# A Helical Minibinder Against a Pseudomonas AraC Family Regulator

A tryptophan on a helix is the most distinctive residue of this site on an AraC family transcriptional regulator from Pseudomonas. An 82-residue minibinder meets it with its third and fourth helices. All structures and outcomes here are computed rather than measured, so whether a change strengthens, weakens or maintains binding is a computational prediction.

Target sequence: MAHASLIAVSTPVTPTAKTTGGLSPWREKLVKKMILDGLSETLEITRLAEACALSRSHFSRAFKRSTGQSPQAWIRAQRIARAKHLMQSTDLTLTQISLECGFCDQAHFCHLFTHSAGISPFAWRSRVQRAQPYALGAG

Starting binder: SSRERALEVLRQFLEALERYPVEEARRRMERALEGFRRRLAEGRPSRLERIVEMIAEIAVEYVLEEPEDIKRFLRTFIRRLE

This is the structural model for those sequences.
């Protein structure tokens, strides 16, 4: 009788298979904000799931259904996107940008950035600075 | 402590939802969030306090649409934080 108030213990009767199969709108908004606010820090998937009051496995499946990506891949994509923004909008060095975006170090940042963008962060930054159109505040 | 301050605002939210009709509860939650934000502005908020501010903002935003789910969520989150 182990906890098995039979099946009820396993909230699988819960709605994971229900509805869209993704995160509810407020949970999706919450977890995305948590990720974006915490990009410079360690983001533990278990804590994101707990913030949504979901098991880790349920959270990961629902997140992927809602976003098309695993939580880890989505976080990485956001870190790269933030790095691109910082390269365009600030004078921070690549080392500073890597730390601000939560990468272990500049080498790891450069590796992941190059796989994502197809060119090194240095080359990418040089290209966008030359091609900068009338972007707001571009001086 | 930062954990105690974070718990306080979440408990105020839950109490409002347990004691008042949802529209009044939302107004009380808004006031509690405003007070919490003022205290955060006086110092450097911890990561937990930033997360809780975010949770509180979203709870206020969705409470009229999903009051029971928000209430259930608050009970779970508070318990894990305690």
């Amino acid at each position: 009788m182990a906890h098995a108030s039979l099946i009820a213990v396993s909230t699988p009767v819960t709605p994971t298979a229900k509805t869209t199969g993704g995160l509810s709108p407020w949970r999706e908004k919450l977890v995305k904000k948590m990720i974006l606010d915490g990009l410079s820090e360690t983001l533990e998937i278990t804590r994101l799931a707990e913030a949504c009051a979901l098991s880790r496995s349920h959270f990961s499946r629902a997140f992927k259904r809602s976003t098309g990506q695993s939580p880890q891949a989505w976080i990485r994509a956001q870190r790269i996107a933030r790095a691109k923004h910082l390269m365009q909008s600030t004078d921070l060095t690549l080392t500073q940008i890597s730390l601000e975006c939560g990468f272990c170090d500049q080498a790891h940042f450069c590796h992941l950035f190059t796989h994502s963008a197809g060119i090194s962060p240095f080359a990418w930054r040089s290209r966008v600075q030359r091609a900068q159109p009338y972007a707001l505040g571009a001086g | 402590s930062s954990r105690e301050r974070a718990l306080e605002v979440l408990r105020q939210f839950l109490e409002a939802l347990e004691r008042y009709p949802v529209e009044e509860a939302r107004r009380r939650m808004e006031r509690a969030l405003e007070g919490f934000r003022r205290r955060l502005a006086e110092g450097r908020p911890s990561r937990l306090e930033r997360i809780v501010e975010m949770i509180a903002e979203i709870a206020v935003e969705y409470v009229l649409e999903e009051p029971e789910d928000i209430k259930r969520f608050l009970r779970t989150f508070i318990r894990r934080l305690e």

The tryptophan is target W26. Each mutant is built on the running best, initially the starting binder, and compared with it. Changes always refer to binder residues.

## The tryptophan and its flanks

E66I alters a loop glutamate that only grazes target W26. The mutant ranks about the same and is set aside. Isoleucine packs against the tryptophan while binder D69 stops doing so, perhaps an even exchange.

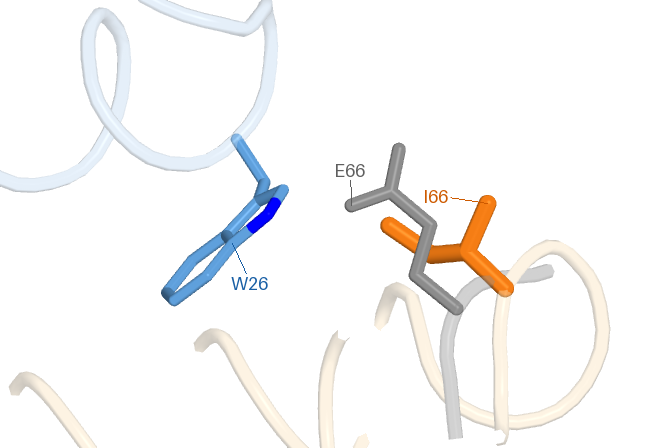
E66I beside target W26, with the old side chain gray, the new one orange and target residues blue. Only one of the repeated predictions is pictured each time, with dashes for its possible hydrogen bonds; the text goes by what most predictions agree on, which may be fewer bonds.

M54F replaces a methionine lying against target K33 and M34, and E61D shortens a glutamate paired with target K29. The predicted loss is large. Aspartate keeps the salt bridge, but phenylalanine leaves M34 for target K29 and L30, still touching K33. The rigid ring may fit poorly, though either change could be responsible.

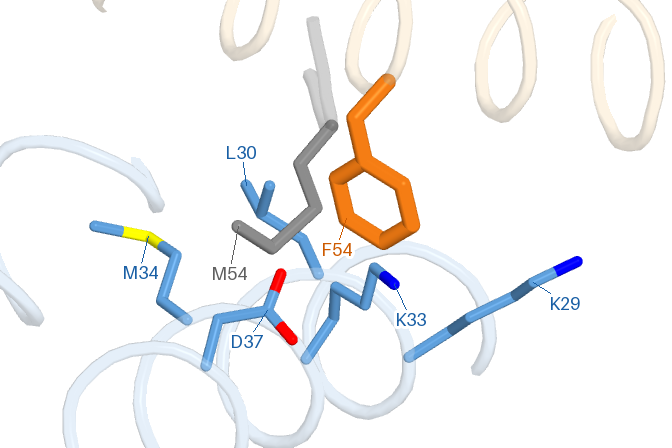
M54F with target K29, L30, K33, M34 and D37.

D69V removes an aspartate that packs and hydrogen-bonds with target W26 and pairs with target R27, while T76F enlarges a threonine resting on target A53. The calculation strongly disfavors the pair and finds no reliable binding pose. Valine cannot make those polar bonds, and phenylalanine may crowd the alanine.

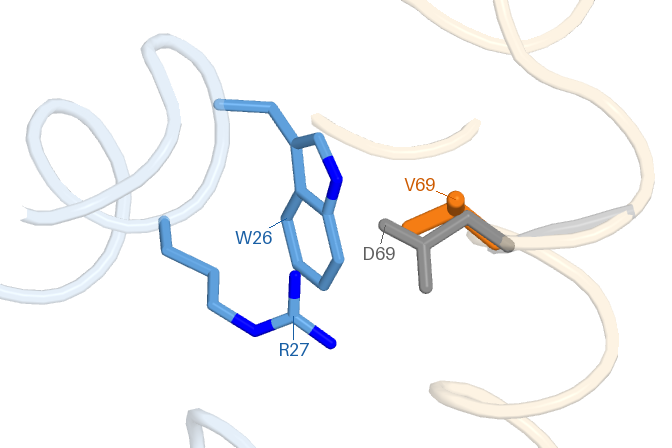
D69V overlaid on the earlier pose, with target W26 and R27.

## Along the binder's third helix

R47I removes a salt bridge to target E41, and M54P replaces the methionine on target K33 and M34. This mutant ranks far worse. Isoleucine finds no lasting partner, and proline touches only K33. Lacking a backbone amide hydrogen, proline probably also disturbs the helix.

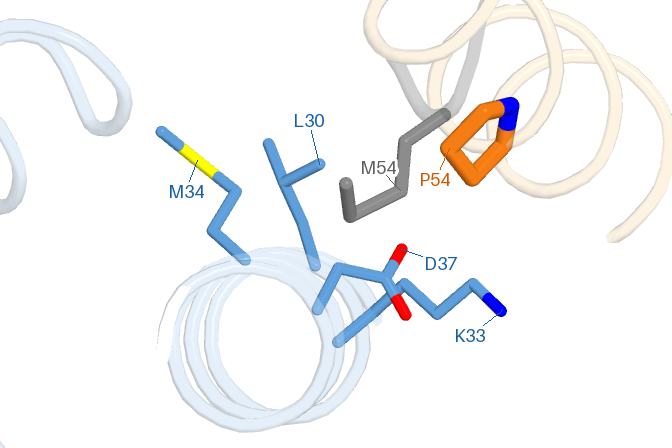
M54P with target L30, K33, M34 and D37.

I58V trims one carbon from a side chain packed against target W26, K29, L30 and K33. A predicted gain makes it the running best. Valine gives up K33, but binder Y62 reaches target K29, and binder E66 packs on target P25 and hydrogen-bonds to the W26 backbone. The smaller residue may let this end of the helix settle closer.

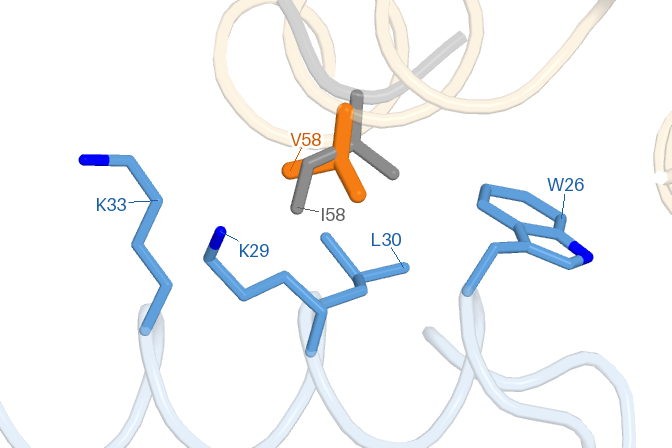
I58V among target W26, K29, L30 and K33.

Y62F takes the hydroxyl from a tyrosine covering target P25, W26 and K29, while E66D shortens the glutamate now engaging P25 and W26. The result is a predicted loss. Phenylalanine retains the ring's contacts, whereas aspartate makes no steady ones. Insufficient reach at 66 is plausible, although the hydroxyl may matter too.

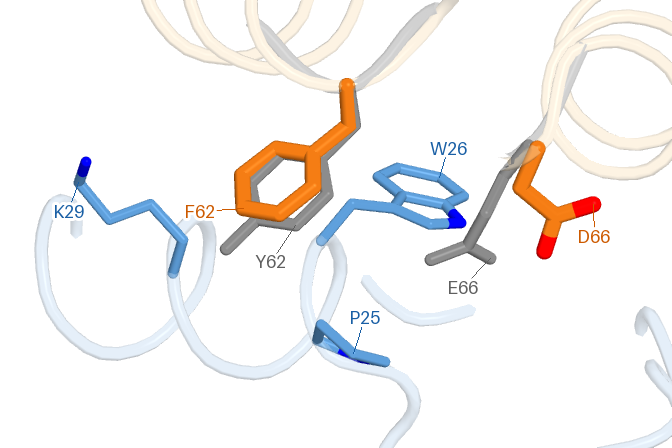
Y62F and E66D near target P25, W26 and K29, with the old binder overlaid on the new pose.

## The fourth helix and the alanine patch

F73A removes a ring spanning target W26, R27, A51, C52 and A53, and T76I replaces the threonine on A53. The calculation favors this mutant, which becomes the running best. Alanine touches only W26, isoleucine stays on A53, and binder F77 now reaches A53 too, although E66 loses its backbone bond. Better nonpolar cover of A53 may explain the gain, but neither change is tested alone.

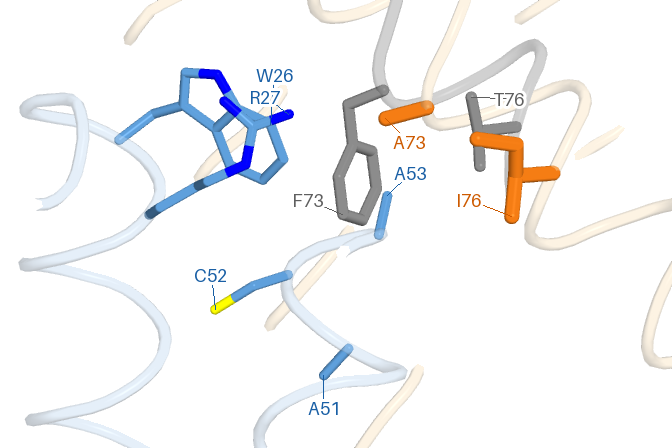
F73A and T76I with target W26, R27, A51, C52 and A53.

D69E lengthens the aspartate bonded to target W26 and R27, and A73G strips the methyl group resting on W26. The pair ranks far worse. Glutamate keeps the R27 salt bridge but loses the W26 hydrogen bond, and glycine scarcely meets the target. Glycine's flexibility may also weaken the helix.

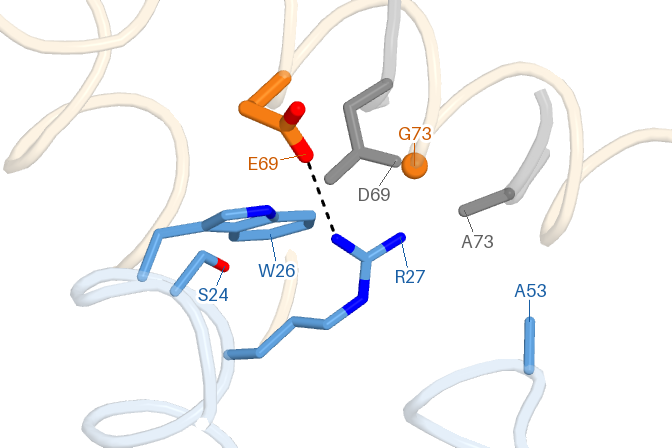
D69E and A73G with target S24, W26, R27 and A53.

A73Y puts a ring back in place of the alanine on target W26, while F77Y adds a hydroxyl to the phenylalanine on target A51 and A53. No clear difference is predicted, so the running best stands. Y73 regains the earlier ring's contacts and hydrogen-bonds to the A51 backbone, but Y77 only brushes target E50 and A51. These effects may cancel.

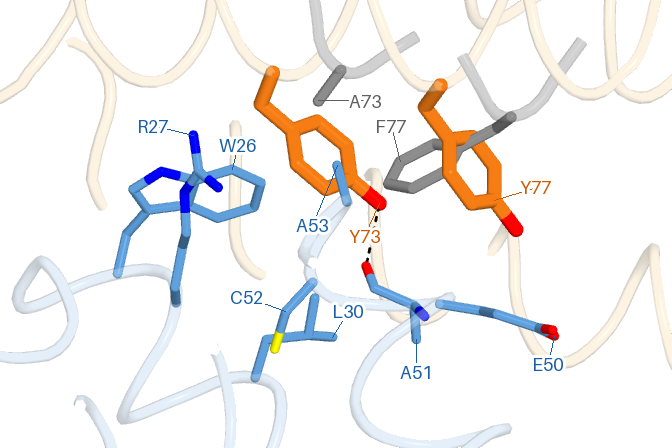
A73Y and F77Y with target W26, R27, E50, A51, C52 and A53.

## Around the target's proline and lysines

Y62H replaces the tyrosine lying across target P25, W26 and K29. This single change brings a large predicted loss. Histidine retains only W26, suggesting that a smaller, more polar ring cannot cover the proline and the lysine's hydrocarbon stem.

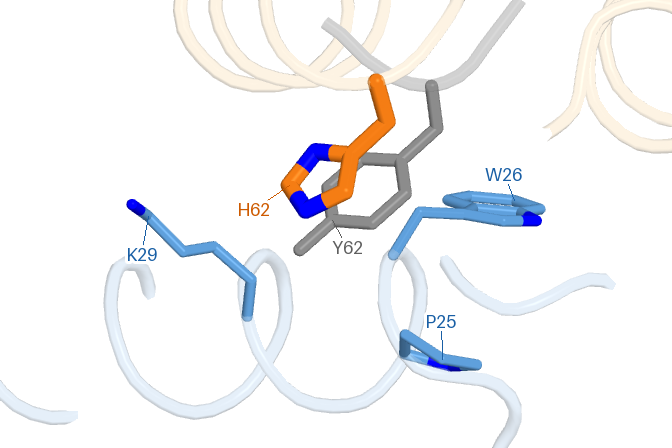
Y62H with target P25, W26 and K29.

M54K charges the position facing target K33 and M34, and A59L enlarges an alanine with no steady target contact. The mutant ranks better and is carried forward as the running best. Lysine packs along K33 and forms a salt bridge with target D37, leucine reaches W26, and binder E66 recovers its backbone bond. Either new side chain could contribute. Salt bridges from binder R47 and R50 to target E41 disappear, so they seem dispensable.

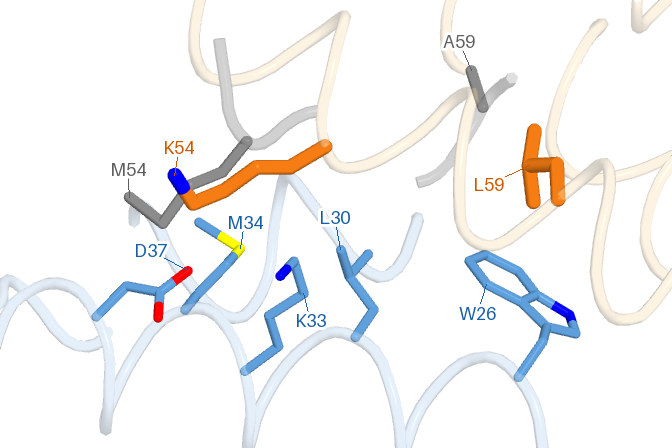
M54K and A59L with target W26, L30, K33, M34 and D37.

L59K replaces the new leucine on target W26, and E65L alters a glutamate that skims target H3 and P25. A large predicted loss follows, with no dependable pose. Burying a charge beside the tryptophan may be costly, though the effect of E65L cannot be separated.

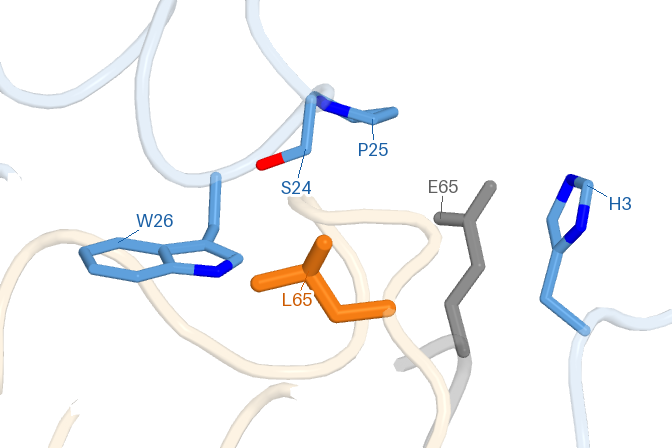
E65L overlaid on the earlier pose, with target H3, S24, P25 and W26.

E57R reverses a charge in marginal contact with target K33, while I70S removes an isoleucine packed on target W26. The calculation strongly disfavors them and again cannot place the binder confidently. Arginine may repel the lysine, and serine offers the tryptophan little nonpolar surface.

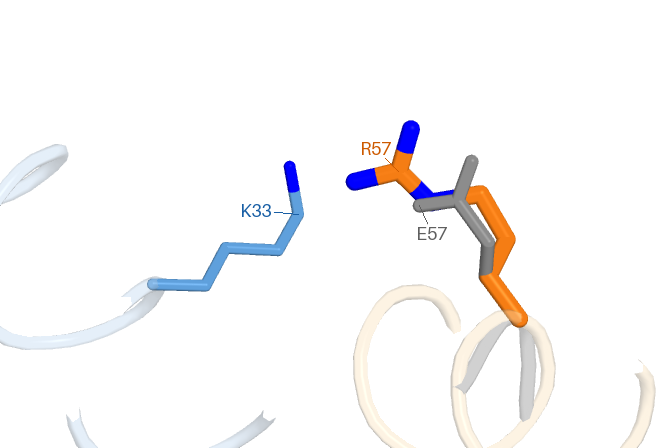
E57R overlaid on the earlier pose, with target K33.

## The margins of the interface

E68Q neutralizes a glutamate without a steady target partner. The ranking is essentially unchanged, and the mutant is not kept. Glutamine likewise stays unengaged, so this charge appears unimportant, although binder D69 gains a hydrogen bond to target S24.

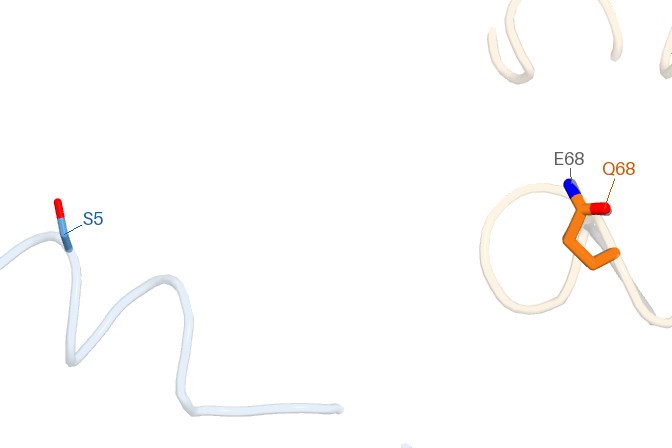
E68Q with target S5.

I55R replaces an isoleucine on target L30 and A51, and E57W replaces the glutamate grazing target K33. Together they rank worse. Arginine keeps L30 but loses A51, while the new tryptophan hardly reaches target K29. A charge probably suits the nonpolar patch poorly, with little compensation from the ring.

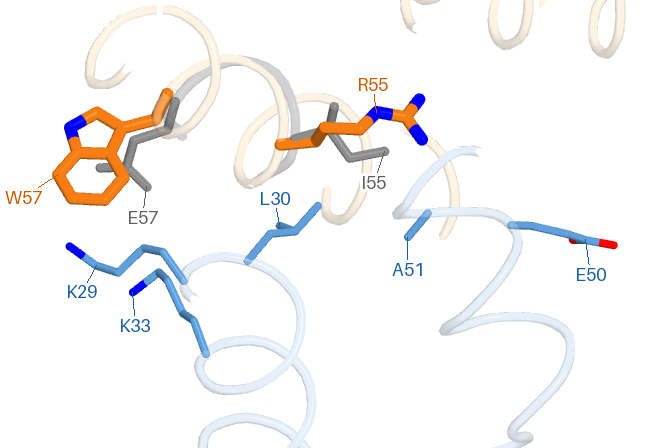
I55R and E57W with target K29, L30, K33, E50 and A51.

I76T restores threonine against target A53, and R80L removes an arginine hydrogen-bonded to the backbone of target E50. The predicted loss is large, and the binder shifts. Threonine still touches A53, but leucine has no stable contact. Losing the arginine's anchor, the isoleucine's bulk or both could explain this.

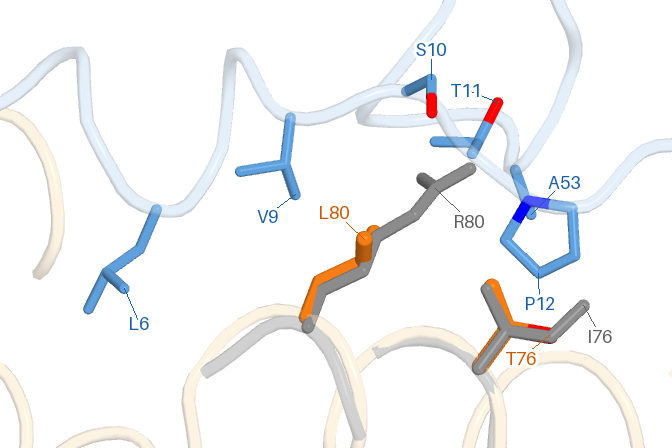
R80L and I76T near target V9, P12 and A53, with the old binder overlaid on the new pose.

I51F enlarges an isoleucine that just touches target R47, while K54F replaces the lysine engaging target K33 and D37. This mutant ranks far worse and adopts a shifted pose. Both rings pack on K33, and F51 also meets target M34, but the D37 salt bridge is gone. The added bulk may displace the helix.

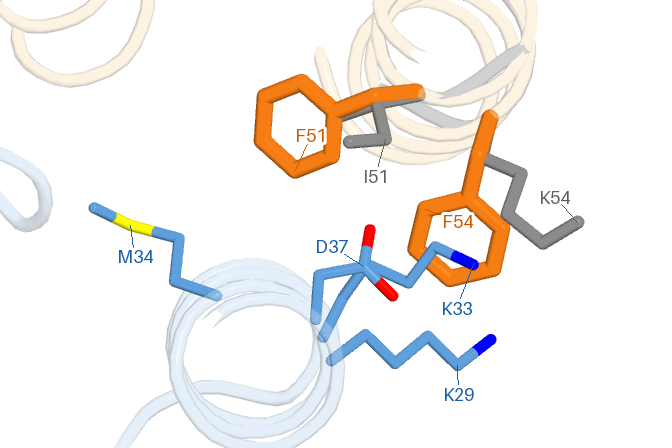
K54F and I51F near target K29, K33, M34 and D37, with the old binder overlaid on the new pose.

## What the target asks of a binder

The best design overall carries M54K, I58V, A59L, F73A and T76I. It ranks far better than the starting binder, and its interface is confidently predicted.

Final binder: SSRERALEVLRQFLEALERYPVEEARRRMERALEGFRRRLAEGRPSRLERIVEKIAEVLVEYVLEEPEDIKRALRIFIRRLE

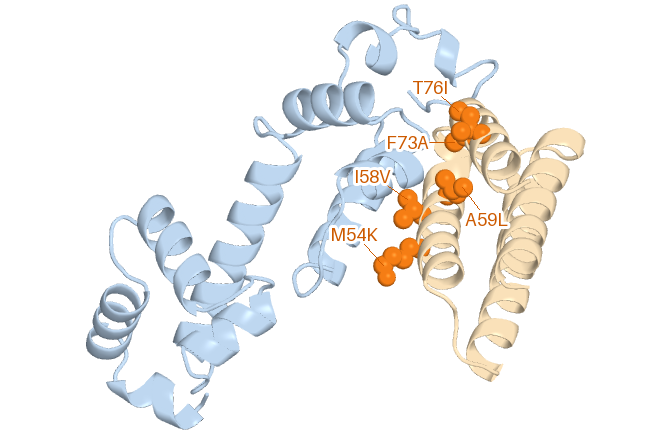
The final complex, with the target pale blue, the binder pale orange and side chains that differ from the start shown as orange spheres.

The predictions favor a largely nonpolar enclosure for target W26, formed by binder V58, L59, Y62, I70, A73 and F77. Position 58 prefers valine to isoleucine, and 62 does well with a broad aromatic ring that also covers target P25 and K29. Position 73 accommodates alanine or a ring, depending on its neighbors. Hydrophobic binder residues I55, I76 and F77 cover the patch formed by target L30, A51 and A53.

Around this core, the favored design places polar side chains of suitable reach. Binder K54 pairs with target D37, E61 with target K29, and D69 with target R27 while also bonding to W26. Binder E66 and R80 hold the target backbone at W26 and E50, respectively.

The calculations argue most directly against histidine at 62. Evidence from paired changes also cautions against phenylalanine or proline at 54, positive charge at 55 or 59, serine at 70, glycine at 73, and replacing D69 or R80.